Interviewer: The target is large ribosomal subunit protein uL18 from Spirochaetota: MDKKKEKLFRRKSKIRSKISGSAEKPRLTVYKSQRYIYAQIINDQDGKTICSAYTGELVSADEKKNTKSFKNIDYAVKLGKLIADKALKNNIQNIVFDRNGKIYHGRIKSLAEAARQNGLKF

The starting binder is a nanobody: QVQLVESGGGLVQPGGSLRLSCAASGFTSGPESMGWYRQAPGKQRELVARFFSIGFIHYADSVKGRFTISGDNAKNTVYLQMNSLKPEDTAVYYCNAEQLDPYDPDVVYDYWGQGTQVTVSS

Structure prediction before any mutation:
């Protein structure tokens, strides 16, 4: 089997193994921008976001003026707690965690662990 | 020079609707995000809704399902459609834009409008 066909097969397999959420076990996805960390809980069956949070909502407008970035470990932990609280208020306890193919460590890990400690199961 | 001009505020009865507009000018490149804050008498300015260039949209829990943020293709104007208004929504509403410094990725500029009053009579 030539290497080009093997690469195409591996890419197709990765696409098929993409994490997907449902109404009963929605997908918790986490991503970052230059300034913030974002979390969404998504029902992939209908494309609806059940709840969302980002680190910017943890601060007042005055605090925003004095801070250039809201992406450190402390904010990741607080965001994990916040998205778990929102999920529980929406009667969501079981989720599938989506790392977006990235490494599970640092801020992503801290967010996930805080969400678990705050009541989410995954 | 960046300027944000809000419009569309006014007096409305409970259950009514208003549409706020924020016209932005003076951006050399599109902002990273644009959104709305509000400040009620005696309270701190709080985040209402935010539209991010990466496609993320955030709503405060108190307005989710009632308010819709949108923008045009030029990203020069954002709108806040406010439906099912409540007396608790009475506040001055401020437009905010975040712009990345094109030369220093650690620098983010915040721009604020002058605000527009929304009053929901009980």
């Amino acid at each position: 089997m030539d290497k080009k066909k093997e690469k195409l097969f591996r890419r197709k397999s990765k696409i098929r193994s993409k994490i997907s959420g449902s109404a009963e076990k929605p997908r918790l996805t986490v991503y970052k921008s230059q300034r913030y960390i974002y979390a969404q809980i998504i029902n992939d069956q209908d494309g609806k976001t059940i709840c969302s949070a980002y680190t910017g909502e943890l601060v007042s407008a005055d605090e925003k003026k004095n801070t250039k970035s809201f992406k450190n470990i402390d904010y990741a932990v607080k965001l994990g707690k916040l998205i778990a609280d929102k999920a529980l208020k929406n009667n969501i306890q079981n989720i599938v965690f989506d790392r977006n193919g990235k490494i599970y460590h640092g801020r992503i890990k801290s967010l996930a662990e805080a969400a678990r400690q705050n009541g989410l199961k995954f | 020079q960046v300027q944000l001009v809000e419009s569309g505020g006014g007096l409305v009865q409970p259950g009514g609707s208003l549409r706020l507009s924020c016209a932005a000018s003076g951006f050399t490149s599109g902002p990273e995000s644009m959104g709305w804050y509000r400040q009620a008498p005696g309270k701190q300015r709080e985040l209402v809704a935010r539209f991010f260039s990466i496609g993320f949209i955030h709503y405060a829990d108190s307005v989710k399902g009632r308010f819709t943020i949108s923008g045009d293709n030029a990203k020069n104007t954002v709108y806040l459609q406010m439906n099912s208004l409540k007396p608790e929504d009475t506040a001055v509403y401020y437009c905010n834009a975040e712009q990345l410094d094109p030369y220093d990725p650690d620098v983010v500029y915040d721009y604020w409008g002058q605000g527009t009053q929304v009053t929901v009579s009980s």

How does it sit?

Designer: Everything here, structures and outcomes alike, is predicted rather than measured. Numbering is sequential along each chain, with no antibody scheme.

The binder's CDR2 loop lies against the target's strands, where binder F52, I54, F56 and H58 cover a patch that includes target Y31, Y38 and Y54. In CDR3, E98 and D110 form salt bridges with target R35 and K64, while binder R50 sits near the like charge of that same lysine. Each variant is compared with the parent sequence, the best design so far.

Interviewer: What does F56Y+L100F do?

Designer: It scores about level with the parent sequence, which stays. In CDR2, Y56 adds hydrogen bonds to target S52 and the backbone of target A53. In CDR3, F100 reaches target R35 as well as Q34. These extra contacts bring no net gain.

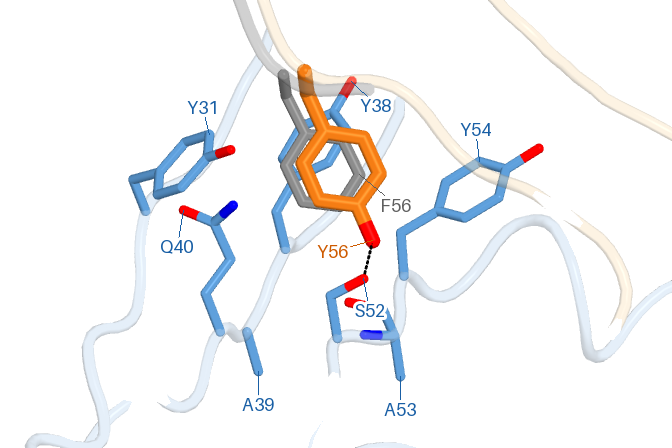
F56Y near target Y38, S52 and A53, with the old side chain gray, the new one orange and target residues blue. The close-ups each come from a single predicted structure, whose polar contacts are dashed; only those that persist from model to model count as bonds in the text.

Interviewer: And I54L+D110E?

Designer: Computed binding goes down sharply. I54 lies against target Y31 and Y38, and D110 pairs with target R35 and K64, but the variant has no reliable placement. Both replacements preserve chemical character, so shape or reach may matter at either site.

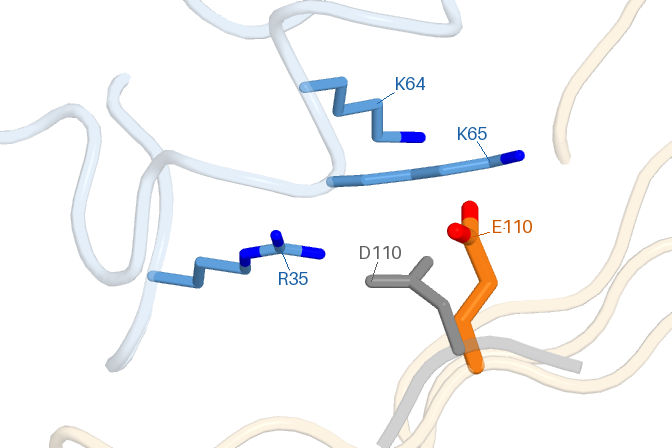
D110E with target R35, K64 and K65.

Interviewer: How does I54D fare?

Designer: It comes out far ahead in the prediction and becomes the parent sequence. Aspartate gives up isoleucine's contact with target Y38 but hydrogen-bonds to target Y31. The binder shifts: F52 moves from target Y36 and Y54 to Y31 and S33, the I57 backbone bonds to target Q40, and R50 leaves target K64. The new bonds and reduced repulsion plausibly explain the gain.

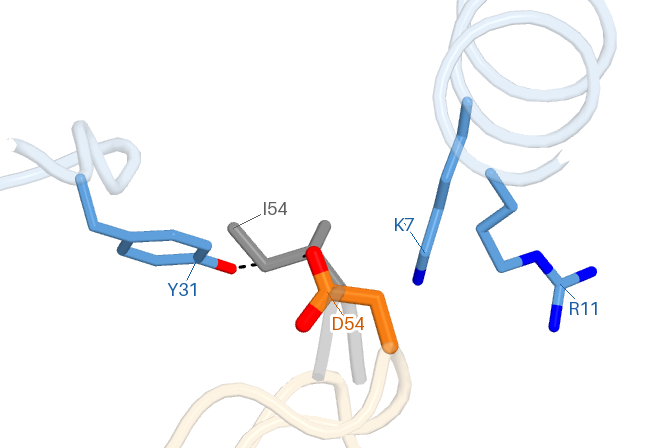
I54D with target K7, R11 and Y31, the old binder laid onto the new pose.

Interviewer: What about L100F+D110A?

Designer: The calculation strongly disfavors it and finds no dependable pose. In the parent sequence, L100 touches target Q34 and D110 pairs with target R35. Alanine cannot make that salt bridge, a likely cost, though the two replacements are not separated here.

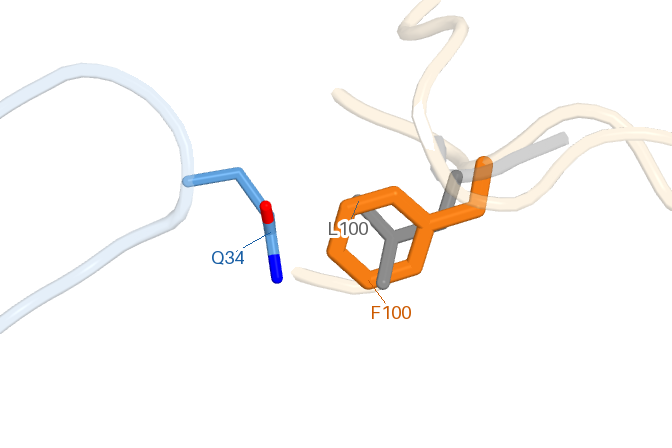
L100F beside target Q34, with the variant laid onto the earlier pose.

Interviewer: What happens with F56L?

Designer: It scores far below the parent sequence. F56 rests against target Y31, Y38 and Q40, and with leucine no convincing complex emerges. Hydrophobicity alone seems insufficient; a flat ring probably fits those tyrosines better.

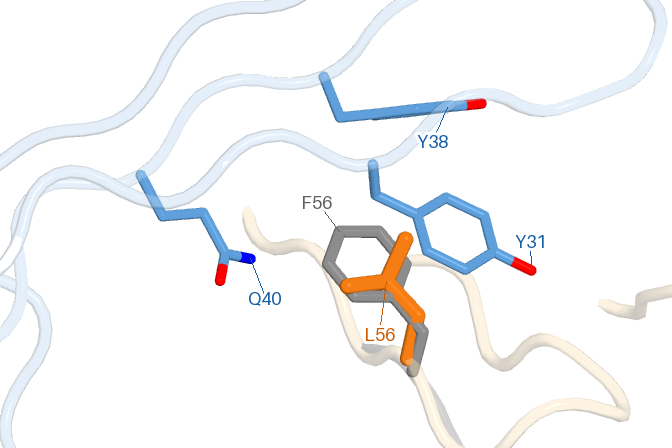
F56L with target Y31, Y38 and Q40, superimposed on the earlier pose.

Interviewer: And D54S+D110N?

Designer: Computed binding drops steeply, leaving the pose uncertain. Two carboxylates go together, one bonded to target Y31 and the other paired with target R35. A neutral polar group apparently cannot substitute at one or both sites.

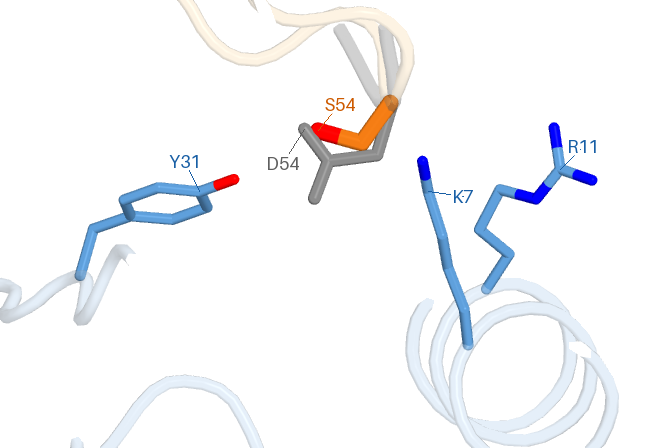
D54S with target K7, R11 and Y31, superimposed on the earlier pose.

Interviewer: How does H58F+L100Q compare?

Designer: It scores above the parent sequence, and both replacements carry forward. In CDR2, H58 touches target Y38 and A53, whereas F58 also reaches Q40, S52 and Y54. Q100 keeps leucine's contact with target Q34 and adds a hydrogen bond, as two amides can. The binder's Y59 and D61 gain backbone bonds to target Q40 and S52, respectively, although F56 loses target Q40. Either replacement, or both, could supply the benefit.

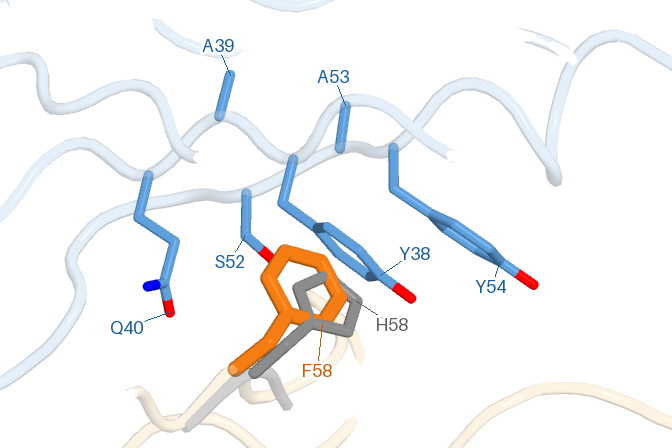
H58F with target Y38, Q40, S52, A53 and Y54.

Interviewer: What does F58I do?

Designer: It comes out far behind in the prediction, with no trustworthy placement. The F58 ring spans two target strands, from Y38 and Q40 across to S52 through Y54. A shorter, branched side chain presumably cannot cover that surface.

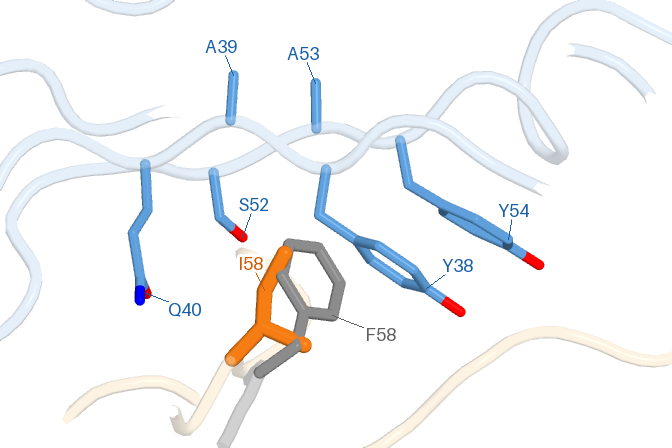
F58I with target Y38, Q40, S52 and Y54.

Interviewer: And F52L?

Designer: Computed binding goes down. F52 touches target Y31, S33 and Y38, while leucine retains only Y31. Binder D54 also loses its bond to target Y31, and F56 its contact with target Y38, suggesting that the ring helps position its CDR2 neighbors.

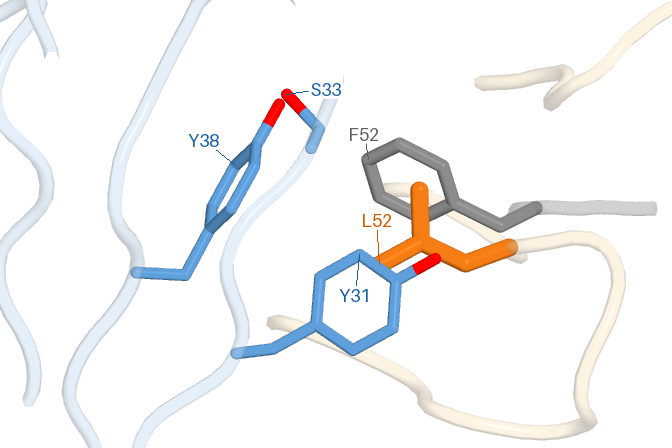
F52L with target Y31, S33 and Y38.

Interviewer: What about D54K+F56Y?

Designer: The pair is heavily disfavored by the calculation, and its pose is unresolved. Lysine reverses the charge of the residue bonded to target Y31, while tyrosine adds a hydroxyl to the ring against target Y31 and Y38. I suspect the lysine, but the earlier tolerance of F56Y involves another pose and another accompanying replacement.

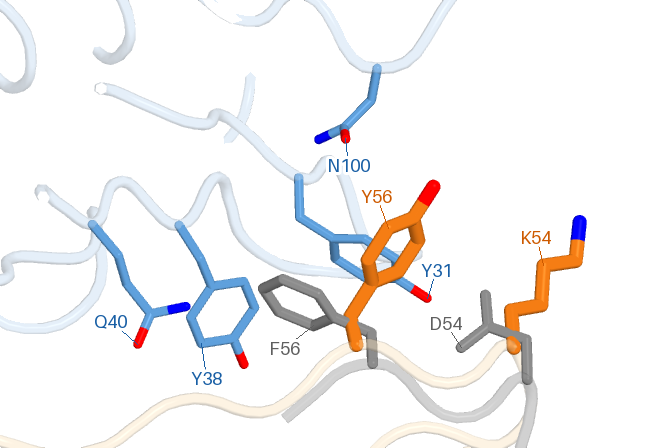
D54K+F56Y with target Y31, Y38, Q40 and N100, superimposed on the earlier pose.

Interviewer: How does F58E fare?

Designer: It scores far below the parent sequence, with no credible arrangement. Glutamate removes the ring lying against target Y38 and Y54, and would probably bury a charge without a partner.

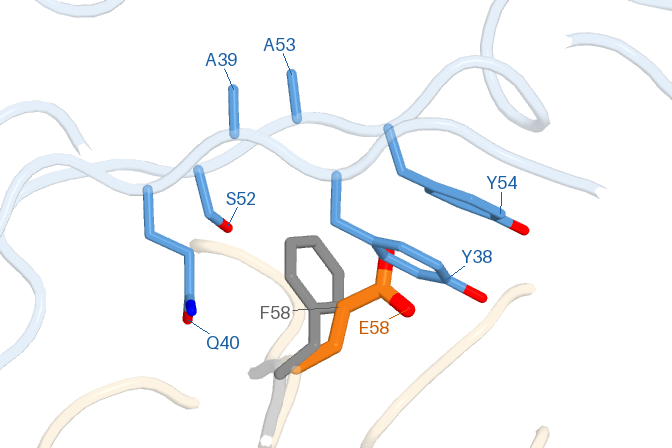
F58E with target Y38, Q40 and Y54, superimposed on the earlier pose.

Interviewer: And D104N?

Designer: Computed binding is essentially unchanged, so the parent sequence stays. Neither side chain at this CDR3 position keeps a steady hold on the target, which may be why the charge matters little.

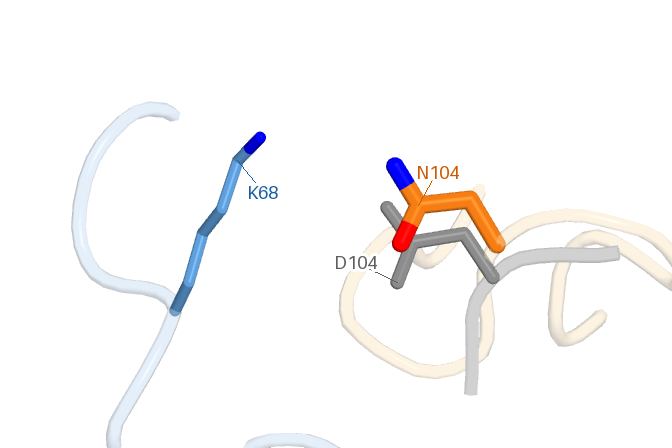
D104N with target K68.

Interviewer: What happens with D54R?

Designer: It falls far behind in the prediction. Arginine bonds to the backbone of target K32 in place of aspartate's bond to Y31. The binder shifts, F52 loses target Y31 and S33, I57 loses its backbone bond to target Q40, and R50 again approaches target K64. A long, positive side chain seems incompatible with the arrangement aspartate supports.

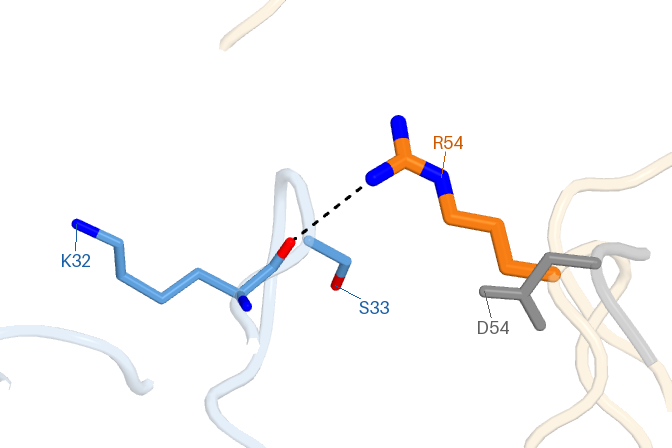
D54R with target K32 and S33, the old binder laid onto the new pose.

Interviewer: What about Y109W?

Designer: It scores about the same and is not kept. Y109 in CDR3 only grazes target R35, and the larger tryptophan finds no lasting contact.

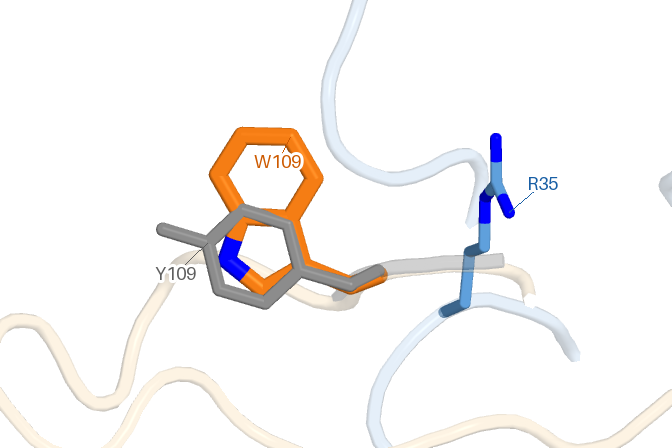
Y109W with target R35.

Interviewer: How does F52V+Q100L compare?

Designer: Computed binding goes down a long way. Valine merely brushes target Y31, where phenylalanine covers Y31, S33 and Y38. Leucine still touches target Q34 but loses the hydrogen bond. The pose shifts, breaking backbone bonds from binder Y59 to target Q40 and binder V108 to target R35. Given F52L, the missing ring probably contributes.

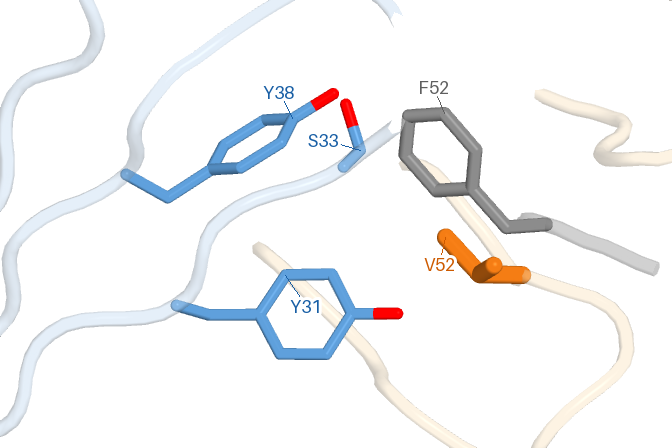
F52V with target Y31, S33 and Y38.

Interviewer: And I57F+E98G?

Designer: The calculation disfavors it. Position 57 in CDR2 keeps its backbone bond to target Q40, but glycine loses E98's salt bridge to target R35. The binder shifts, gaining contacts with target L8 and F9 while V108 loses its backbone bond to target R35. A looser hold on that arginine may be responsible, though neither replacement is isolated.

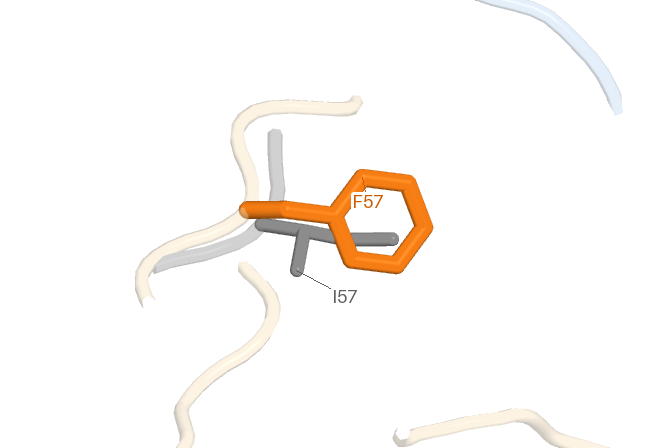
I57F, the old binder laid onto the new pose, with no target residue close enough to draw.

Interviewer: What does F58S+Y59H do?

Designer: It scores far below the parent sequence. Of phenylalanine's contacts, serine keeps only target Y54, adding a bond to target E57. The backbone at binder position 59 trades target Q40 and S52 for K86. As the binder moves, F52's contact and D54's bond with target Y31 disappear. This fits a need for the ring at 58, although Y59H may contribute.

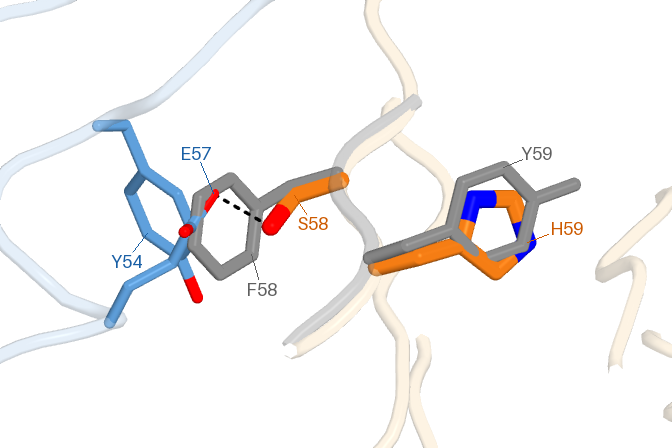
F58S+Y59H with target Y54 and E57, the old binder laid onto the new pose.

Interviewer: And V107F?

Designer: It comes out roughly even in the prediction, and the parent sequence stands. V107 in CDR3 scarcely reaches target K68, and phenylalanine makes no consistent contact.

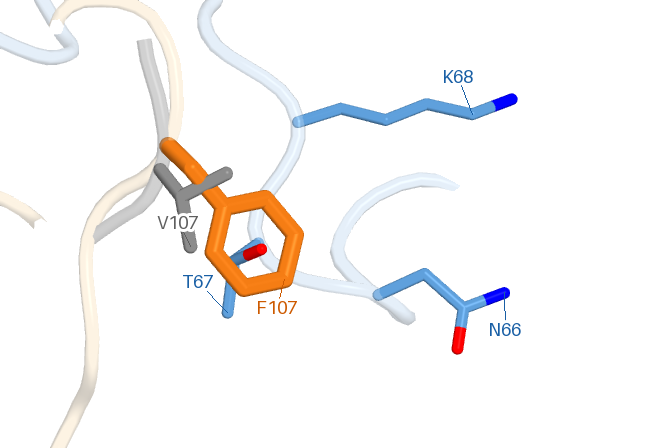
V107F with target N66, T67 and K68.

Interviewer: Which design is best overall?

Designer: I54D+H58F+L100Q, which scores far above the start and has a confidently predicted interface: QVQLVESGGGLVQPGGSLRLSCAASGFTSGPESMGWYRQAPGKQRELVARFFSDGFIFYADSVKGRFTISGDNAKNTVYLQMNSLKPEDTAVYYCNAEQQDPYDPDVVYDYWGQGTQVTVSS

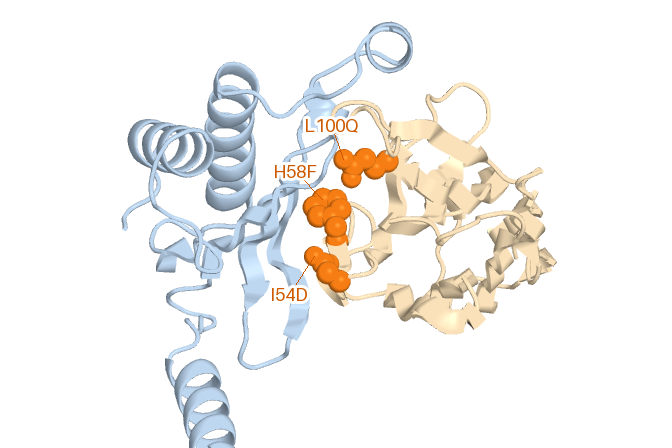
The final complex, target pale blue and binder pale orange, with side chains differing from the start as orange spheres.

Interviewer: So what does this target want from a binder?

Designer: The predictions favor aromatic rings at binder positions 52, 56 and 58, covering target Y31, Y38 and Y54, and a short acidic side chain at binder 54 bonded to target Y31. Backbone bonds from binder I57, Y59 and D61 line this region up with target Q40 and S52. In CDR3, they favor keeping acidic E98 and D110 beside target R35, and Q100 beside target Q34, though that evidence comes only from paired replacements.

They argue against trading those rings for aliphatic side chains, putting glutamate at binder 58, or placing a positive charge at binder 54. The replacements at peripheral binder positions 104, 107 and 109 offer no predicted gain.